# Designing a minibinder for a hotdog fold thioesterase

The starting design is a 63-residue minibinder that sets a helix and a strand against a hotdog fold thioesterase from Bacillaceae.

Target sequence: METNISTIYDRVRTDFETSPFFNLLGFELRSITEDEVILELPIERKLLNTHGSLHGGVYATMIDNIISLKMRSMIGSPVITINLTINYIAPITSGKVIAKAFVYGEGKRTKMGEGVVMDENGKLLAKGSGTFKVIKSKEQ

Starting binder sequence: GRTRLVFTFKRDGGLTIFDAHKRAFGLAGLDPTDPNKTFTVTFEVHDDDDDNTITVTIDYEPN

The binder's second strand pairs backbone to backbone with the target strand running from Ile82 to Tyr88. From the binder's first helix, Ile17, Phe18 and His21 reach the target surface around Gly56 to Ala60, while loop residues Asp31 and Thr33 hydrogen-bond to the target's His51 and Asn49.

All structures and outcomes here are model predictions, with no experimental testing behind them. Each design mutates the template, meaning the best binder so far.

## 1. V45F

Binder Val45, on the second strand, rests against target Thr81 and makes a backbone hydrogen bond with Ile82. Phenylalanine here is predicted to strengthen binding, and this design becomes the template. Phe45 keeps both interactions and also packs against Ile82, so the larger side chain probably covers more of this patch.

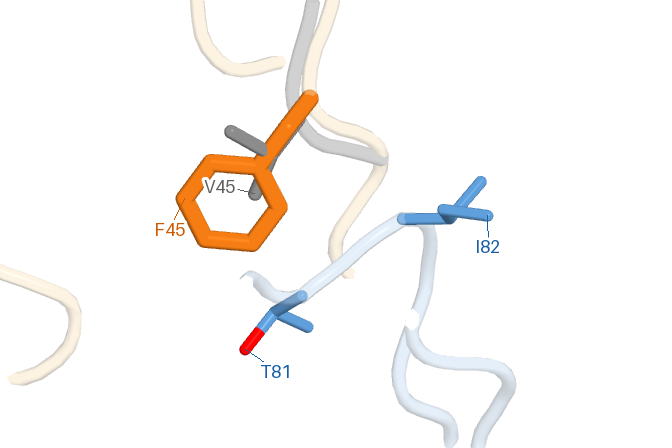
V45F beside target Thr81 and Ile82, with the old side chain in gray, the new one in orange and target residues in blue. These views use one predicted model apiece and draw its polar contacts as dashes; the description keeps to bonds found in a majority of the models.

## 2. F39L

On the same strand, binder Phe39 pairs with the backbone of target Tyr88. The mutation is predicted to be neutral, so the template stays. Leu39 only grazes target residues Ile86 to Tyr88, and binder Thr33 loses contact with Ser53. Binder Val41 gains contact with Ile86, which may compensate.

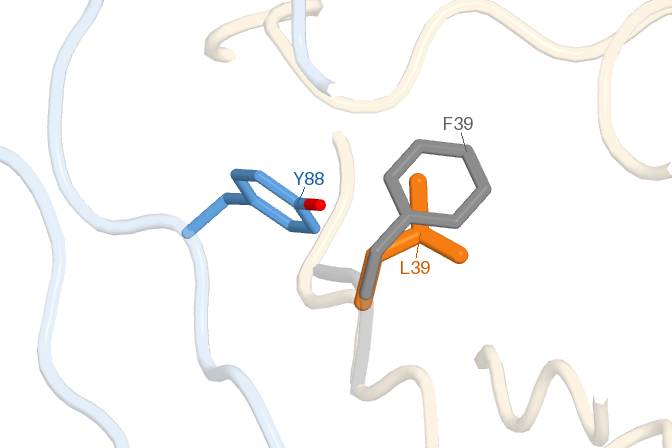
F39L next to target Tyr88.

## 3. D31K

In the template, the binder's loop residue Asp31 hydrogen-bonds to target Asn49 and His51. The lysine design scores below the template. Lys31 lies against His51 but makes neither bond; binder Pro32 gains contact with Gly56, and Thr33 loses Ser53. Replacing a short hydrogen-bond acceptor with a long, positive donor probably spoils the polar fit.

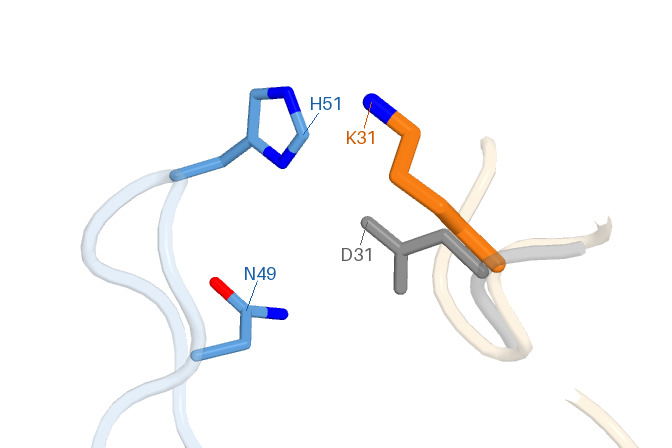
D31K with target Asn49 and His51.

## 4. F18I

Phe18, on the binder's helix, nestles among target Phe21, His55, Gly57 and Val58. Isoleucine is predicted to weaken binding and is dropped. It keeps Gly57 and Val58 and reaches Leu25, but loses Phe21 and His55. Hydrogen bonds from binder His21 to Gly57 and from Asp31 to Asn49 also disappear. Hydrophobicity alone seems insufficient here.

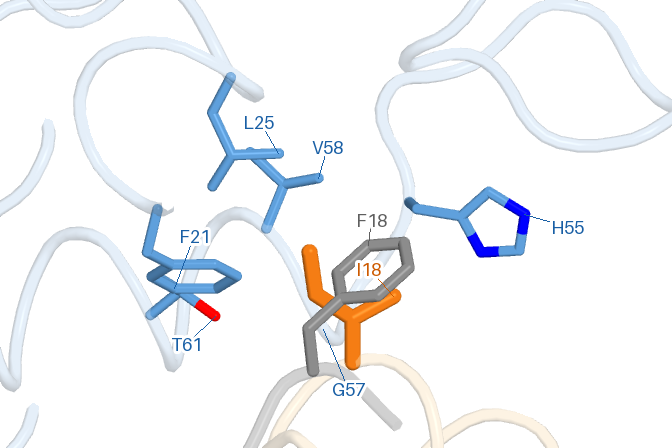
F18I among target Phe21, Leu25, His55, Gly57, Val58 and Thr61.

## 5. E44D

Binder Glu44, on the pairing strand, only brushes target Ile82 and Asn83. Shortening it to aspartate leaves predicted binding about the same, and the template is kept. Asp44 is equally peripheral and carries the same charge, so there is probably little to gain or lose.

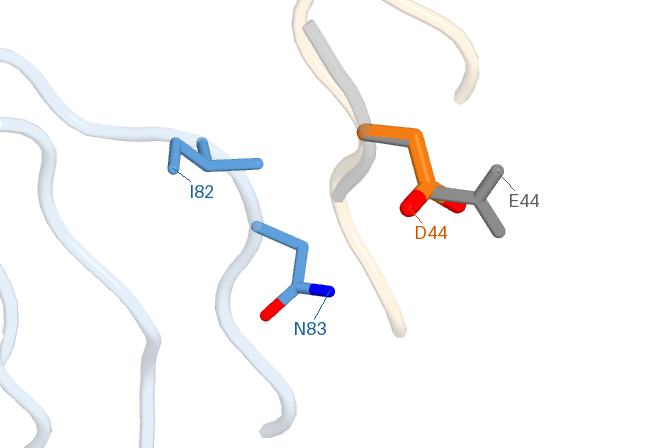
E44D near target Ile82 and Asn83.

## 6. F39M

Binder Phe39, the backbone partner of target Tyr88, now becomes methionine. This design scores level with the template and does not replace it. The backbone bond survives, although binder Thr33 loses its contacts with Asn49 and Ser53. Together with F39L, this suggests that position 39 does not need a ring.

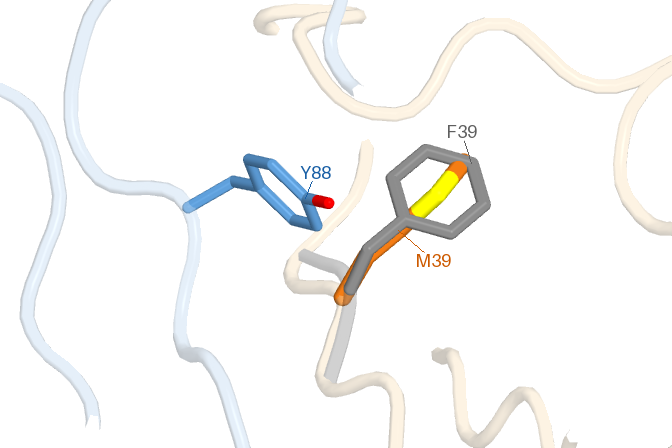
F39M alongside target Tyr88.

## 7. T33S

Thr33, in the binder's loop, hydrogen-bonds to target Asn49 and touches Ser53. Serine is predicted to be neutral and is not adopted. Its hydroxyl preserves the Asn49 bond, while the Ser53 contact goes, as does that between binder Phe18 and target Phe21. Threonine's methyl group appears dispensable.

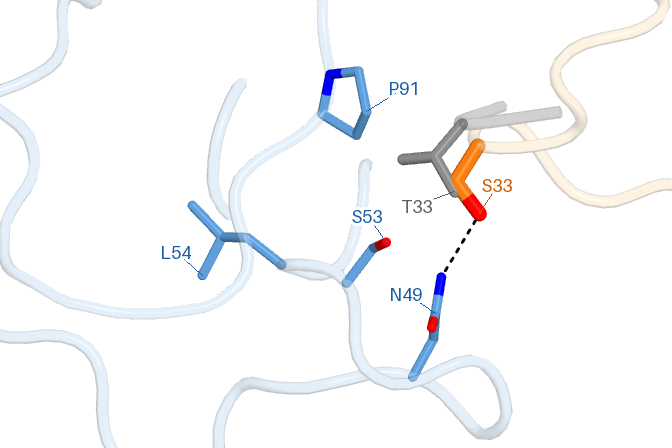
T33S with target Asn49, Ser53, Leu54 and Pro91.

## 8. F45I

Binder Phe45 lies against target Thr81 and Ile82. Isoleucine makes no clear difference to predicted binding, so phenylalanine remains. Ile45 keeps the backbone bond and the Thr81 contact but no longer packs against Ile82. That packing therefore cannot fully explain the gain from V45F; a hydrophobic side chain larger than valine may be enough.

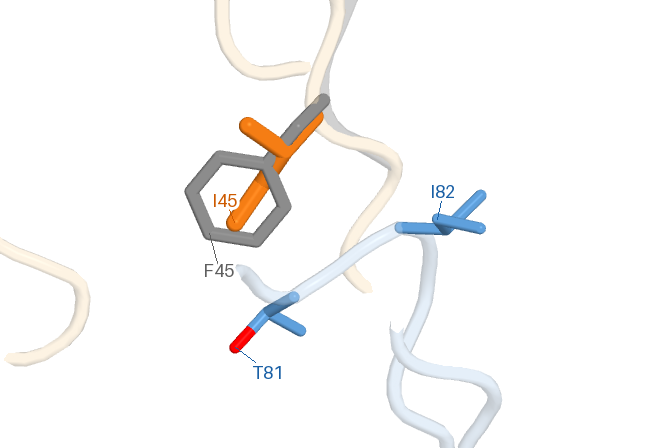
F45I beside target Thr81 and Ile82.

## 9. E44Q

This mutation removes the charge from binder Glu44, which sits at the fringe of target Ile82 and Asn83. The design scores about the same as the template and is set aside. Gln44 adds a hydrogen bond to the Ile82 backbone, but such a bond may do little more than replace one with water.

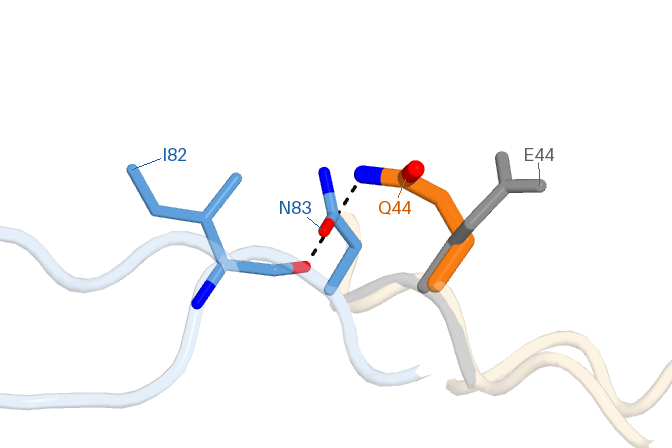
E44Q near target Ile82 and Asn83.

## 10. F25M

Binder Phe25, on the first helix, has no persistent contact with the target. Methionine is predicted to be beneficial, and the template now carries V45F+F25M. Met25 has no persistent target contact either, but binder Phe39 now packs against Tyr88. The effect may be indirect, with a flexible side chain letting the helix and strand settle differently.

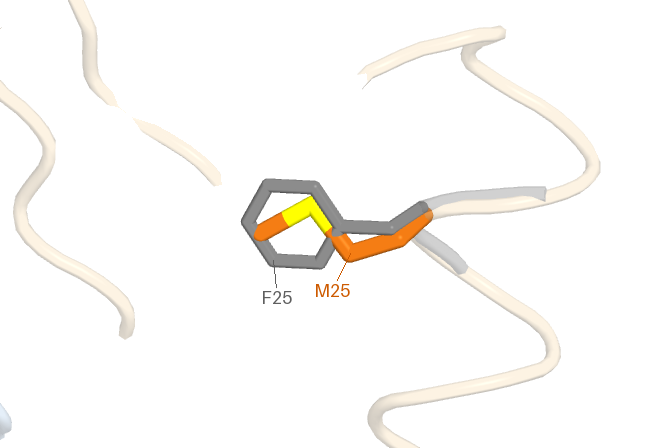
F25M, with no target residue close enough to be drawn.

## 11. E44Q

Glutamine again replaces binder Glu44, which still only skims target Ile82 and Asn83, this time with Met25 present. The mutation is again predicted to be neutral and is left out. The bond to the Ile82 backbone reappears, showing that an added hydrogen bond need not improve a design.

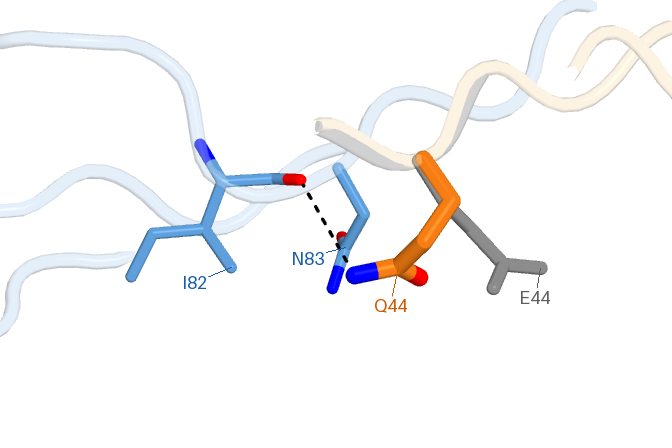
E44Q in the Met25 template, near target Ile82 and Asn83.

## 12. F18E

Glutamate replaces binder Phe18, whose ring contacts target Phe21, His55, Gly57 and Val58. The design scores far below the template and is discarded. Glu18 retains only the Phe21 contact. The likely cost is both lost packing and a negative charge placed in a largely nonpolar pocket.

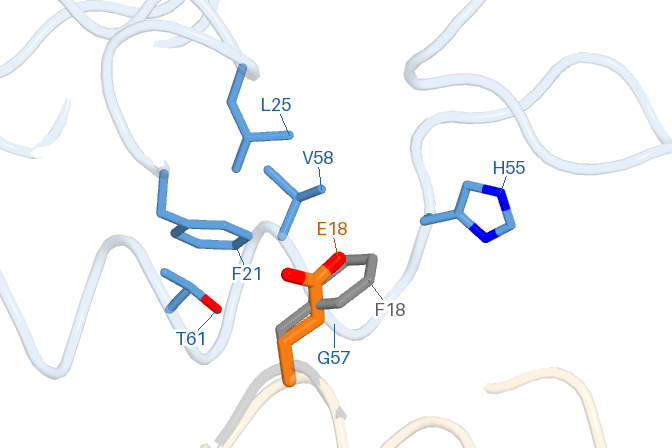
F18E among target Phe21, Leu25, His55, Gly57, Val58 and Thr61.

## 13. D19E

The next residue on the binder's helix, Asp19, makes no lasting target contact. Lengthening it to glutamate has a neutral predicted effect, leaving the template unchanged. Glu19 also stays clear of the target, which probably explains why the swap matters so little.

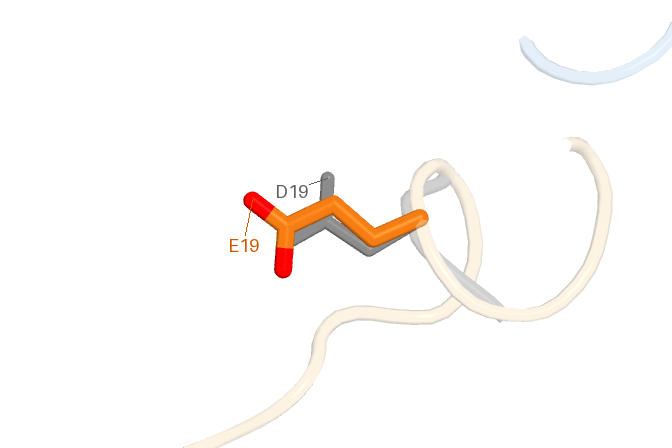
D19E, with no target residue near enough to be shown.

## 14. F43Y

On the pairing strand, binder Phe43 contacts target Ala60 and Leu84 and bonds to the Leu84 backbone. Tyrosine scores above the template and is carried forward with V45F+F25M. Tyr43 keeps those interactions, adds packing against Ile86 and hydrogen-bonds to Tyr88; binder Thr33 also gains contact with Tyr59. The hydroxyl probably helps by finding a polar partner without sacrificing the ring's fit.

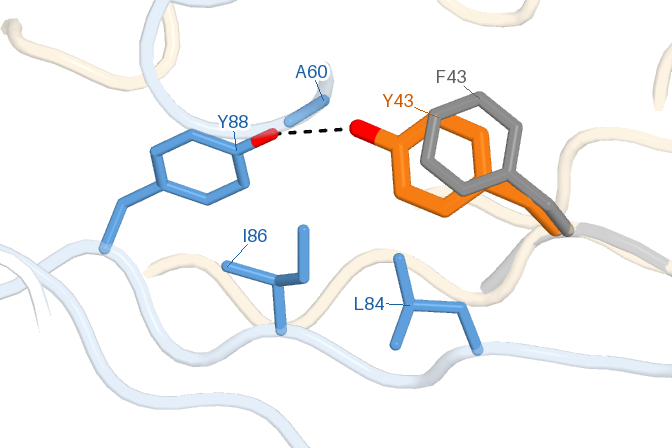
F43Y with target Ala60, Leu84, Ile86 and Tyr88.

## 15. F18K

Lysine now takes the place of binder Phe18 among target Phe21, His55, Gly57 and Val58. This is predicted to be deleterious, so phenylalanine stays. Lys18 touches only Gly57. With both charges and a branched hydrophobe faring worse, the pocket seems to favor a broad aromatic ring.

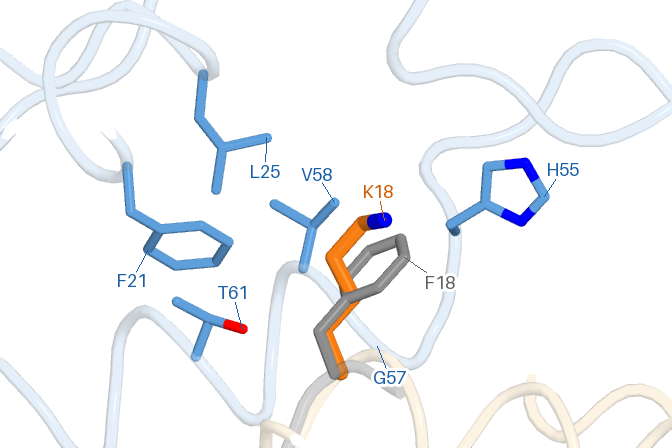
F18K among target Phe21, Leu25, His55, Gly57, Val58 and Thr61.

## 16. I17T

Ile17, on the binder's helix, lies against target Ala60 and Asp64. Threonine is predicted to weaken binding and is not kept. Thr17 hydrogen-bonds to Asp64 but loses the packing against both residues. The new bond apparently does not repay the loss of nonpolar bulk.

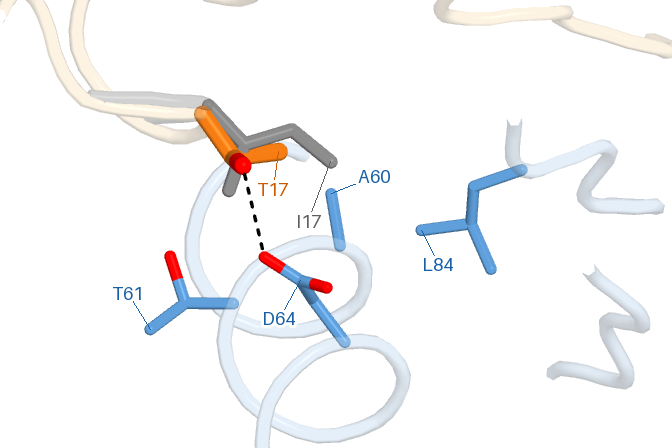
I17T with target Ala60, Thr61, Asp64 and Leu84.

## 17. I17L

Binder Ile17, in contact with target Ala60 and Asp64, is exchanged for its isomer leucine. The design scores on a par with the template, which is retained. Leu17 preserves both contacts, suggesting that size and hydrophobicity matter more here than where the side chain branches.

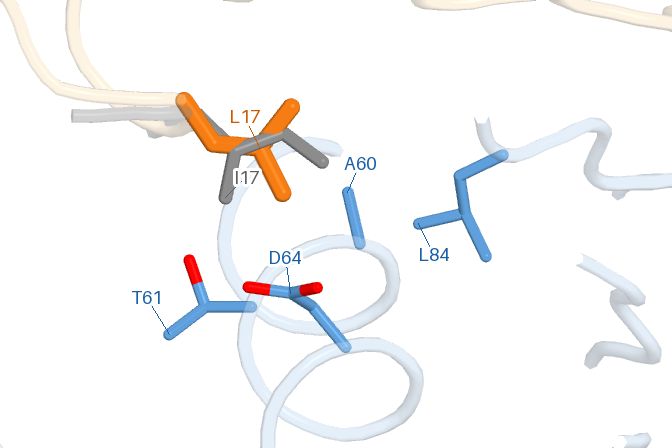
I17L with target Ala60, Thr61, Asp64 and Leu84.

## What the target wants from a binder

The best design is design 14, carrying F25M+F43Y+V45F. It scores far above the starting design, and its interface is predicted with confidence.

Final binder sequence: GRTRLVFTFKRDGGLTIFDAHKRAMGLAGLDPTDPNKTFTVTYEFHDDDDDNTITVTIDYEPN

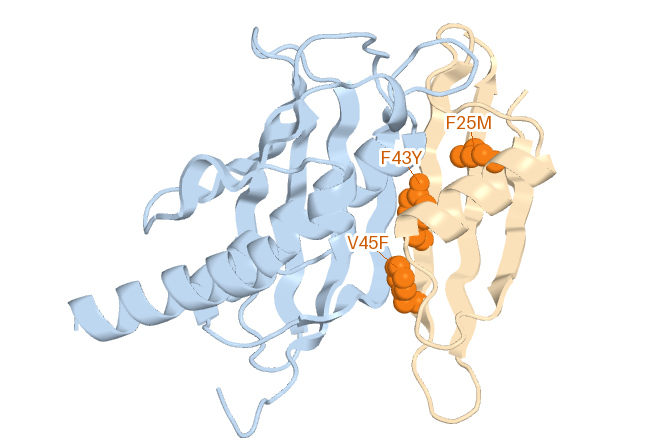
The final complex, with the target in pale blue, the binder in pale orange and the side chains that differ from the start as orange spheres.

The predictions favor a binder strand whose residues 39, 41, 43 and 45 pair with the backbone of target Tyr88, Ile86, Leu84 and Ile82. Along it, they favor tyrosine at 43, which combines packing with a hydrogen bond to Tyr88, and phenylalanine or isoleucine at 45. Binder positions 19, 33, 39 and 44 tolerate the modest changes tried.

On the binder's helix, the predictions favor phenylalanine at 18 for the pocket around target Phe21 and Val58, and isoleucine or leucine at 17 against Ala60. Methionine is preferred to phenylalanine at 25, probably for indirect reasons. Binder His21, never varied, links target Gly57 and Tyr88 through hydrogen bonds, and in the loop Asp31 supplies a polar contact with Asn49.

The changes to avoid, by these predictions, are a charge or a smaller branched side chain at binder position 18, lysine at 31, and trading the nonpolar bulk at 17 for a hydrogen bond.